Mutating a nanobody against Rubritalea acyl-CoA thioester hydrolase

Our target is acyl-CoA thioester hydrolase from Rubritalea: MKEFPVYERRVQFCDTDMARIVHFSKVLCMVEEAEHALLHDIGVPAVDRDGGFPKVHVEIDYRSPLRYRDIAAIQFRLLEVGSKSLSYGFRIYVGERLAAEGRITTVLIDMEGKSRVISDEWRQTLSEYVADWEDVGQLGA

Our starting binder is this nanobody, numbered sequentially along the chain: EVQLVESGGGLVQAGGSLRLSCVASGITVGKRYMAWYRQPPGNERDWVATIGALAIQYADSVKGRFTVSRDNAKNTLYLQMNSLEPEDTATYYCWDLGLDIWGQGTLVTVSS

Backbone model:
């Protein structure tokens, strides 16, 4: 079984708001960076000339703030390959501290926005990365 | 099969030094996000240090005394521990975030 590598990125000033922490919506942008980078690396691009994988469901719990210059480490795992959909879990750490966690679901669409079945070739590639997921609590619990 | 195996623990006098090793198999250490934790006798695991692609971070209690490094040729993560104190006595564990796996640990005992 193959894995998605941890995606790391430094919090930029433009990610933050007046509270001096990362805006809640920017946390989702960081998760999307990880999703797209990992899909690209395995040859199943999140967006190409034939369509893409827009998000149709997001669950996120904000556990602690991300601050300017923190290095966000994003653990991102494919949990299920549906007929037309992909389901993922994610956790975001700063050092040992859990900053956020949740789930996202995407659906494959064509250029007209209609859902379509994930090809056998992509399904075979994606199936190698499907992983078990347990709720956070193992670290520091 | 992916495994992390720690070694290099032992008995050392306060003020001494040890270098712990975490040898990986089944994966390449590379630039992976990995960490050292320790579990003092009768206590919970405490974070010691984290090394990723972008930076190394240390717990306040070990800053300036401990150094994390890695040697990709040996596929090994290191923890160099200097100026050891009795409070550093613990079983030390290597952890990989991406796979969420732990080594079996290596015991460090610091005597006064």
């Amino acid at each position: 079984m193959k894995e998605f590598p941890v995606y790391e990125r430094r919090v930029q000033f433009c990610d933050t708001d007046m509270a001096r922490i990362v805006h809640f919506s920017k946390v989702l942008c960081m998760v999307e960076e990880a999703e797209h980078a990992l899909l690209h690396d395995i040859g199943v691009p999140a967006v190409d000339r034939d369509g893409g994988f827009p998000k149709v469901h997001v669950e996120i719990d904000y556990r602690s703030p991300l601050r300017y210059r923190d290095i966000a480490a994003i653990q991102f795992r494919l949990l299920e390959v549906g007929s037309k959909s992909l389901s993922y879990g994610f956790r975001i750490y700063v050092g040992e501290r859990l900053a956020a966690e949740g789930r996202i679901t995407t659906v494959l669409i064509d250029m007209e926005g209609k859902s379509r079945v994930i090809s056998d070739e992509w399904r075979q590639t994606l199936s190698e990365y499907v992983a078990d997921w347990e709720d956070v609590g193992q670290l520091g619990a | 099969e992916v495994q992390l195996v720690e070694s290099g623990g032992g008995l050392v006098q306060a003020g001494g030094s040890l270098r712990l090793s975490c040898v990986a198999s089944g994966i390449t250490v590379g630039k992976r996000y990995m960490a050292w934790y320790r579990q003092p006798p009768g206590n919970e695991r405490d974070w010691v240090a984290t090394i990723g692609a972008l930076a190394i971070q240390y717990a306040d209690s070990v800053k300036g005394r401990f150094t994390v490094s890695r040697d990709n040729a040996k596929n090994t993560l290191y923890l160099q521990m200097n100026s050891l104190e009795p409070e550093d006595t613990a079983t030390y564990y290597c952890w990989d975030l991406g796979l969420d796996i732990w080594g079996q640990g290596t015991l460090v005992t610091v005597s006064s």

All the structures and effects we discuss come from computation, and none from experiment.

We begin with R32Y and D100S. The binder's Arg32, in CDR1, forms a salt bridge with target Glu3, while Asp100, in CDR3, only grazes the target. In silico, this mutant's affinity is about on par with that of the parent sequence. Tyr32 rests against target Glu3 and Phe4, and Ser100 hydrogen-bonds to the backbone of target Gly137. The new contacts may simply offset the lost salt bridge, and we keep the starting sequence.

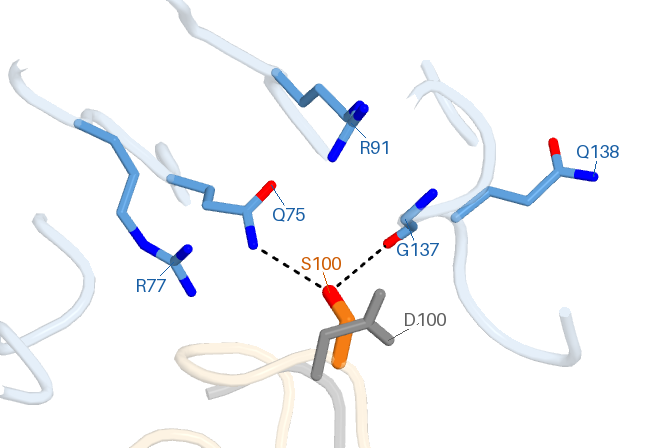
D100S, with the old side chain in gray, the new one in orange, and target Gln75, Arg77, Arg91, Gly137 and Gln138 in blue. These views use one predicted model apiece and draw its polar contacts as dashes; some don't hold up in repeat predictions, and the text doesn't count them.

Next come Y33E, Q57Y and L99N. In CDR1, Tyr33 lies against target Val6, Glu8 and Ala73 and hydrogen-bonds to the Gly95 backbone. Gln57, in CDR2, brushes target Val94 and Gly95, and Leu99, in CDR3, contacts target Glu3 and Arg77. In this model, the mutations appear to leave the binder far worse at binding. No reliable pose emerges, so we drop them. Replacing an aromatic ring with a negative charge near target Glu8 is one plausible cause.

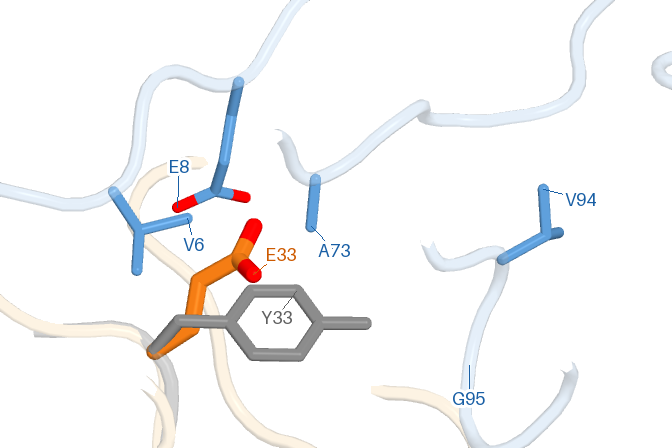
Y33E, laid onto the parent pose, with target Val6, Glu8, Ala73, Val94 and Gly95.

Now consider A53D and D100P. Ala53, in CDR2, hydrogen-bonds through its backbone to target Glu8, and Asp100 sits loosely near target Gln75, Arg77, Arg91 and Gln138. The predicted effect on binding is to improve it, and this mutant becomes the parent sequence. Asp53 keeps the backbone bond, while Pro100 just reaches target Asp135. The pose shifts, bringing binder Tyr33 against target Leu139 and binder Tyr37 to the backbone of target Gly140. Proline may stiffen CDR3 in a useful shape, but we cannot separate the two mutations.

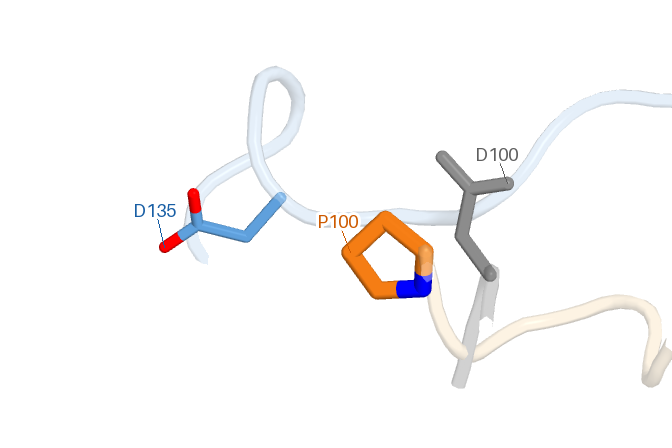
D100P beside target Asp135, with the old binder laid onto the new pose.

What about Y33F with L97K? Tyr33 has the contacts we have just seen, and Leu97, in CDR3, nestles against target Val6, Gln75, Tyr93, Gln138 and Leu139. This mutant is expected to bind far less avidly than the parent sequence, and it cannot be placed with confidence. Phenylalanine lacks the hydroxyl for hydrogen bonding, and lysine brings a charge where a nonpolar side chain was packed. Either could be responsible.

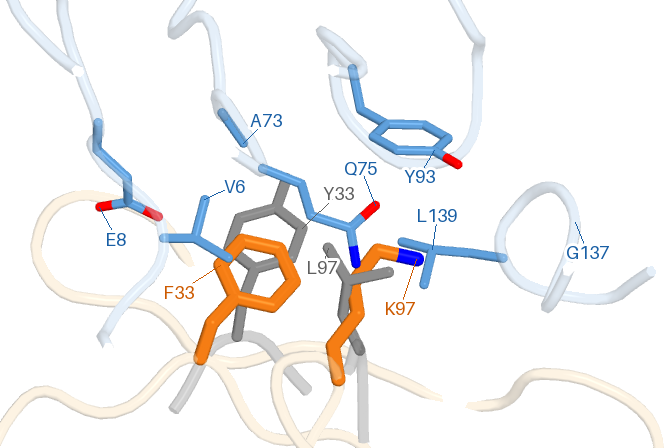
L97K and Y33F among target residues including Val6, Gln75, Tyr93 and Leu139.

We turn to A55Y and W95L. Ala55, in CDR2, touches target Ile71 and bonds through its backbone to target Glu8. Trp95, in CDR3, hydrogen-bonds to the backbone of target Gln138. Against the parent sequence, the pair is predicted to make a much poorer binder. We have no dependable structure to inspect, but tyrosine may be too bulky at 55, or leucine too small to replace tryptophan.

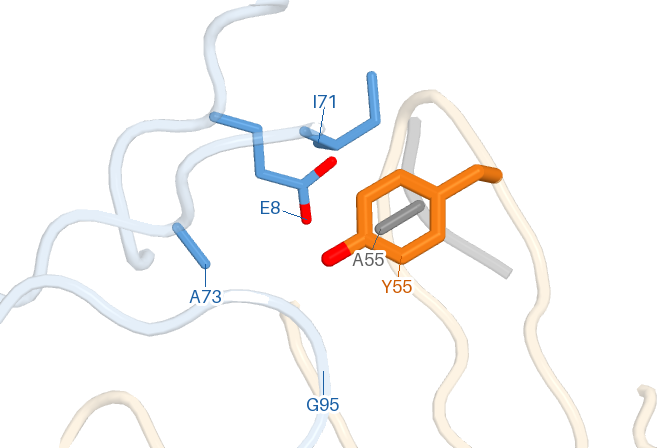
A55Y with target Glu8, Ile71, Ala73 and Gly95.

The next mutant carries D53H and P100R. The binder's Asp53 has its backbone bond to target Glu8, and Pro100 has only glancing contact with target Asp135. In silico, affinity stays roughly level with the parent sequence, which we retain. Yet in a shifted pose, His53 adds a side-chain hydrogen bond to target Glu8, and Arg100 bonds to target Gln75, Tyr93 and the Gln138 backbone. Arg100 also approaches target Arg91, so repulsion may cancel the gains. Extra hydrogen bonds need not mean a better design.

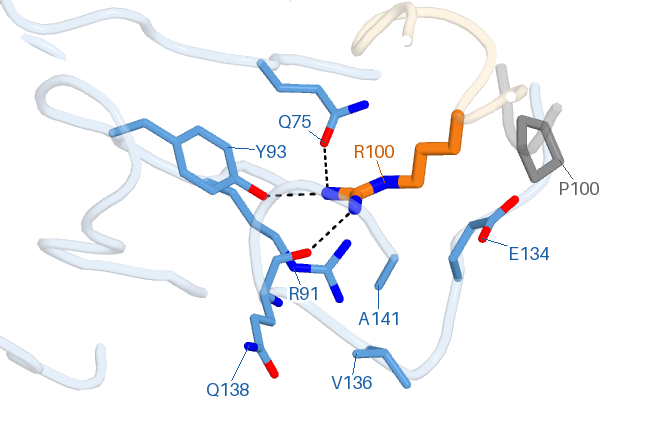
P100R with target residues including Gln75, Arg91, Tyr93, Glu134 and Gln138.

Now take Y33L and L97F, at two binder positions that both lean on target Val6 and Leu139. In this model, the mutant appears much worse at binding, with no convincing placement on the target. Both replacements are hydrophobic, which suggests that greasiness alone is not enough here. Shape, or the tyrosine's hydrogen bond, probably matters too.

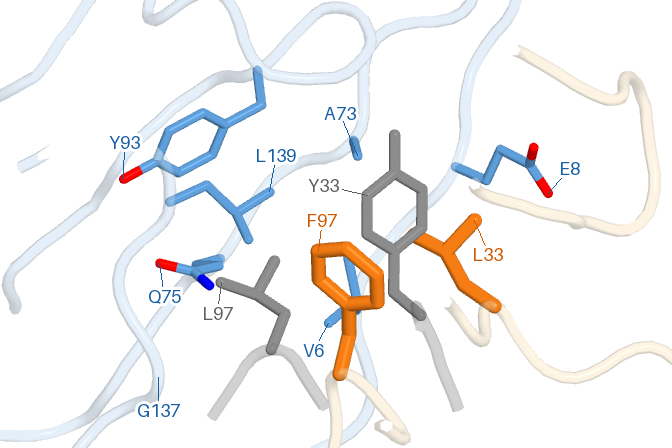
L97F and Y33L with target residues including Val6, Ala73, Tyr93 and Leu139.

Here are L54N, G98S and L99G together. Leu54, in CDR2, sits against target Glu8 and Ile71 and makes a backbone bond to that glutamate. Gly98 pairs backbone to backbone with target Gly137, and Leu99 now only skims the surface. The computed effect is a sharp reduction in binding, and the pose is uncertain. Asparagine may be a poor partner for target Ile71, or the other mutations may disturb the shape of CDR3.

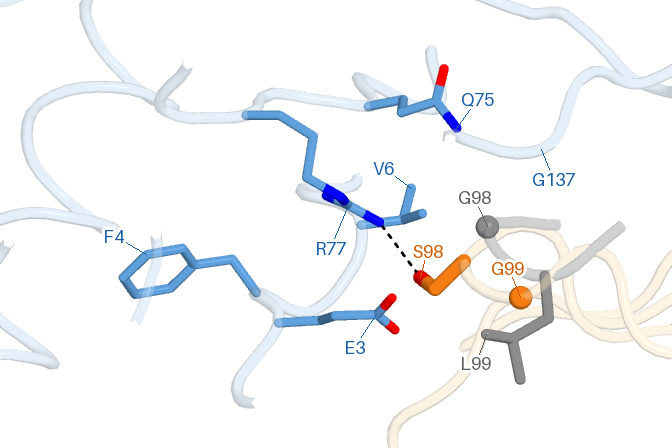
G98S and L99G near target Glu3, Phe4, Val6, Gln75, Arg77 and Gly137.

Then we have L54I alone, changing that same leucine against target Glu8 and Ile71. By prediction, this mutant should bind more avidly than the parent sequence, and we carry it forward. Ile54 keeps the same partners, while binder Gln57 loses its contact with target Val94 and binder Trp95 its bond to target Gln138. We can credit the single mutation, although the contacts do not explain the gain.

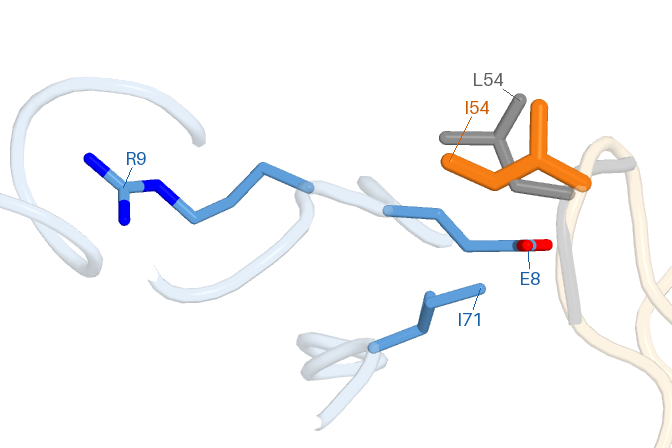
L54I with target Glu8, Arg9 and Ile71.

Staying in CDR2, we come to G52R and A55G. Gly52 lightly touches target Glu8, and Ala55 still contacts target Glu8 and Ile71. Against the parent sequence, the prediction is a far poorer binder, without a trustworthy pose. There may be no room for arginine, and glycine at 55 removes a packing methyl group and could loosen the loop.

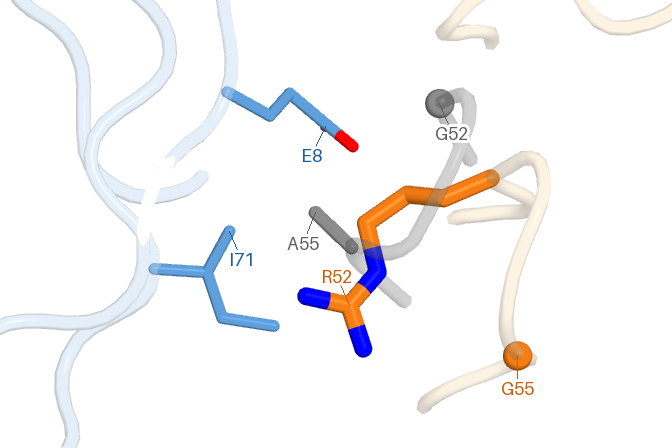
G52R and A55G beside target Glu8 and Ile71.

Next are D53G, A55S and G98S. The backbones of binder Asp53 and Ala55 hold target Glu8, Ala55 also meets target Ile71, and Gly98 grazes target Arg77 and Gly137. In silico, affinity declines relative to the parent sequence. The backbone bonds survive, Ser55 adds a hydrogen bond to target Glu8, and Ser98 scarcely reaches target Glu3. These contacts offer no clear explanation, though glycine at 53 might make CDR2 too flexible.

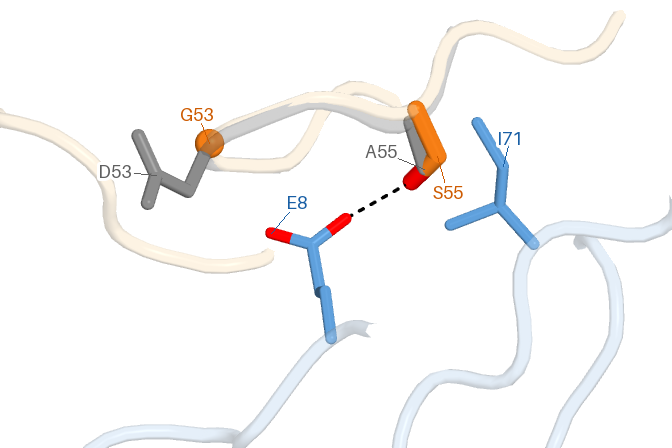
A55S and D53G with target Glu8 and Ile71.

Consider now Y33A and G98P. Tyr33 still spans target Val6, Glu8, Ala73 and Leu139, whereas Gly98 has little contact. In this model, the mutations appear to leave the binder far worse at binding, and no clear pose is found. Alanine removes the whole ring, which probably leaves a gap, and proline may also force an unsuitable bend into CDR3.

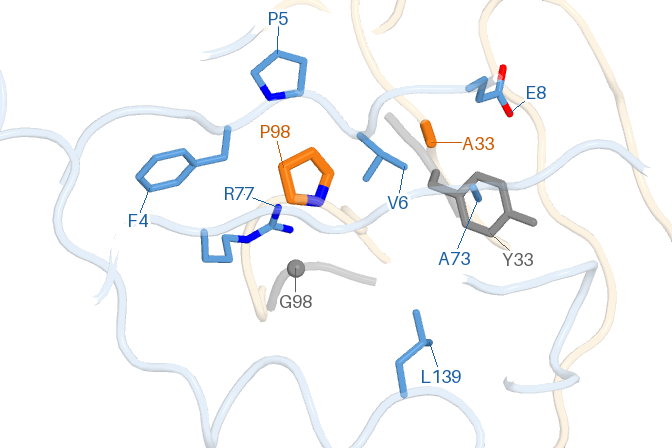
Y33A and G98P with target residues including Val6, Glu8, Ala73, Arg77 and Leu139.

Another mutant combines Y33V, T50N and L97H. Tyr33 sits as before, and Thr50, in CDR2, brushes target Gly95 and Glu96. Leu97 lies against target Gln75, Tyr93, Gln138 and Leu139 and shares a backbone bond with target Gly137. What these mutations do to modelled binding is reduce it greatly, leaving no reliable complex. Valine may be too short to replace the ring, and histidine too polar for the leucine's site.

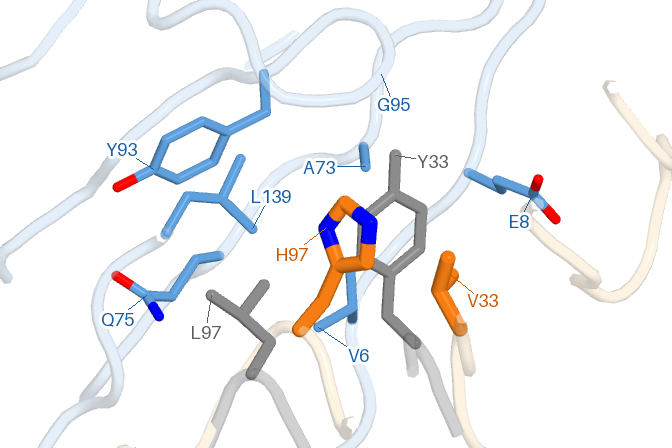
L97H and Y33V with target residues including Val6, Gln75, Tyr93, Gly95 and Leu139.

Now we take A55S, G98N and L99Y. Ala55 contacts target Glu8 and Ile71, Gly98 skims target Arg77 and Gly137, and Leu99 has no consistent partner. This mutant is expected to bind more avidly than the parent sequence, and takes its place. Ser55 hydrogen-bonds to target Glu8, Asn98 to target Gln75 and Arg77, and Tyr99 to the backbone of target Met1. Both new CDR3 residues rest on target Glu3, and binder Trp95 settles against target Gly137 through Leu139. Since A55S also appeared in a mutant that lost ground, the CDR3 pair is a tempting explanation, but no mutant isolates it.

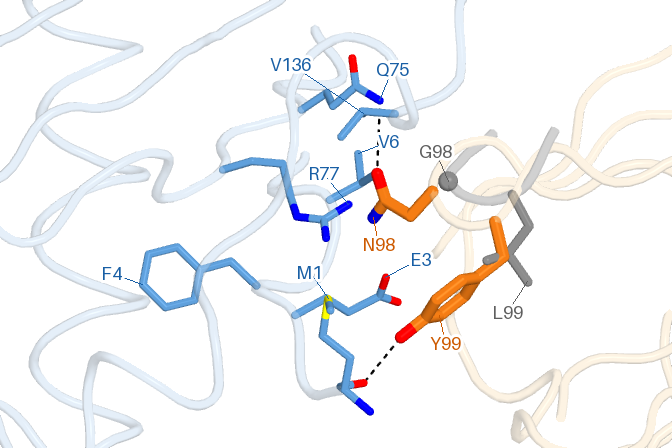
G98N and L99Y with target residues including Met1, Glu3, Gln75 and Arg77.

We move to S55T and Y99P. Ser55 bonds to target Glu8 and touches Ile71, while Tyr99 engages target Met1 and Glu3. Against the parent sequence, these mutations are predicted to give a poorer binder. Thr55 still bonds to target Glu8 but loses the packing against Ile71. Pro99 gives up target Met1 and hardly reaches Glu3, and binder Leu97 loses its backbone bond to target Gly137. Losses in either loop could account for the decline.

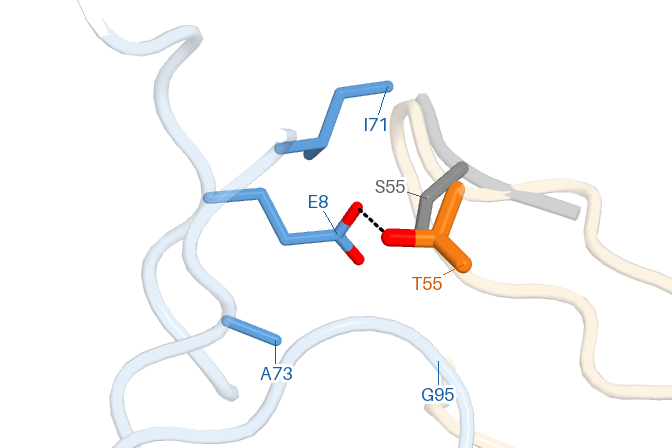
S55T with target Glu8, Ile71, Ala73 and Gly95.

Our best design therefore carries A53D, L54I, A55S, G98N, L99Y and D100P. It is predicted to bind far better than the start, with moderate confidence in its interface. Here is its sequence: EVQLVESGGGLVQAGGSLRLSCVASGITVGKRYMAWYRQPPGNERDWVATIGDISIQYADSVKGRFTVSRDNAKNTLYLQMNSLEPEDTATYYCWDLNYPIWGQGTLVTVSS

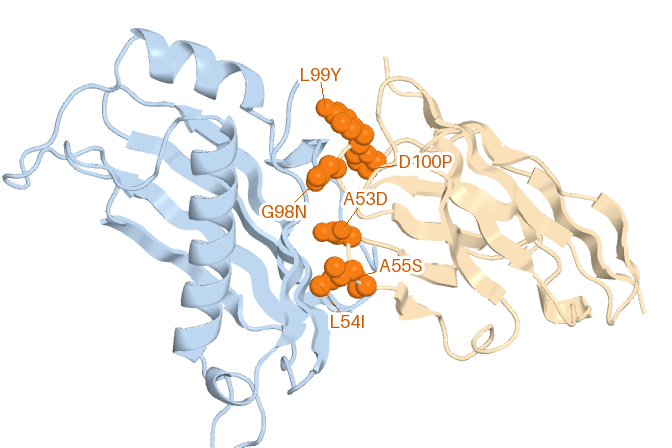
The whole final complex, with the target in pale blue, the binder in pale orange and the mutated side chains as orange spheres.

So what does this target want? The predictions favor keeping binder Tyr33 across target Val6, Glu8, Ala73 and Leu139, with binder Trp95 and Leu97 against the target's Gly137 to Leu139 stretch. Every mutant that replaces one of these fares far worse, although always in company with other mutations.

In CDR2, they favor a backbone that hydrogen-bonds to target Glu8, with glycine at 52, aspartate at 53, and isoleucine at 54 and a small residue such as serine at 55 facing target Ile71. In CDR3, they favor a polar asparagine at 98 for target Gln75 and Arg77, and an aromatic tyrosine at 99 for target Met1 and Glu3. Proline serves at 100, though that position and 53 seem more tolerant. The predictions argue against bulk at 52 or 55, new glycines in these loops, and proline at 98 or 99, bearing in mind that each of those warnings comes from combined mutations.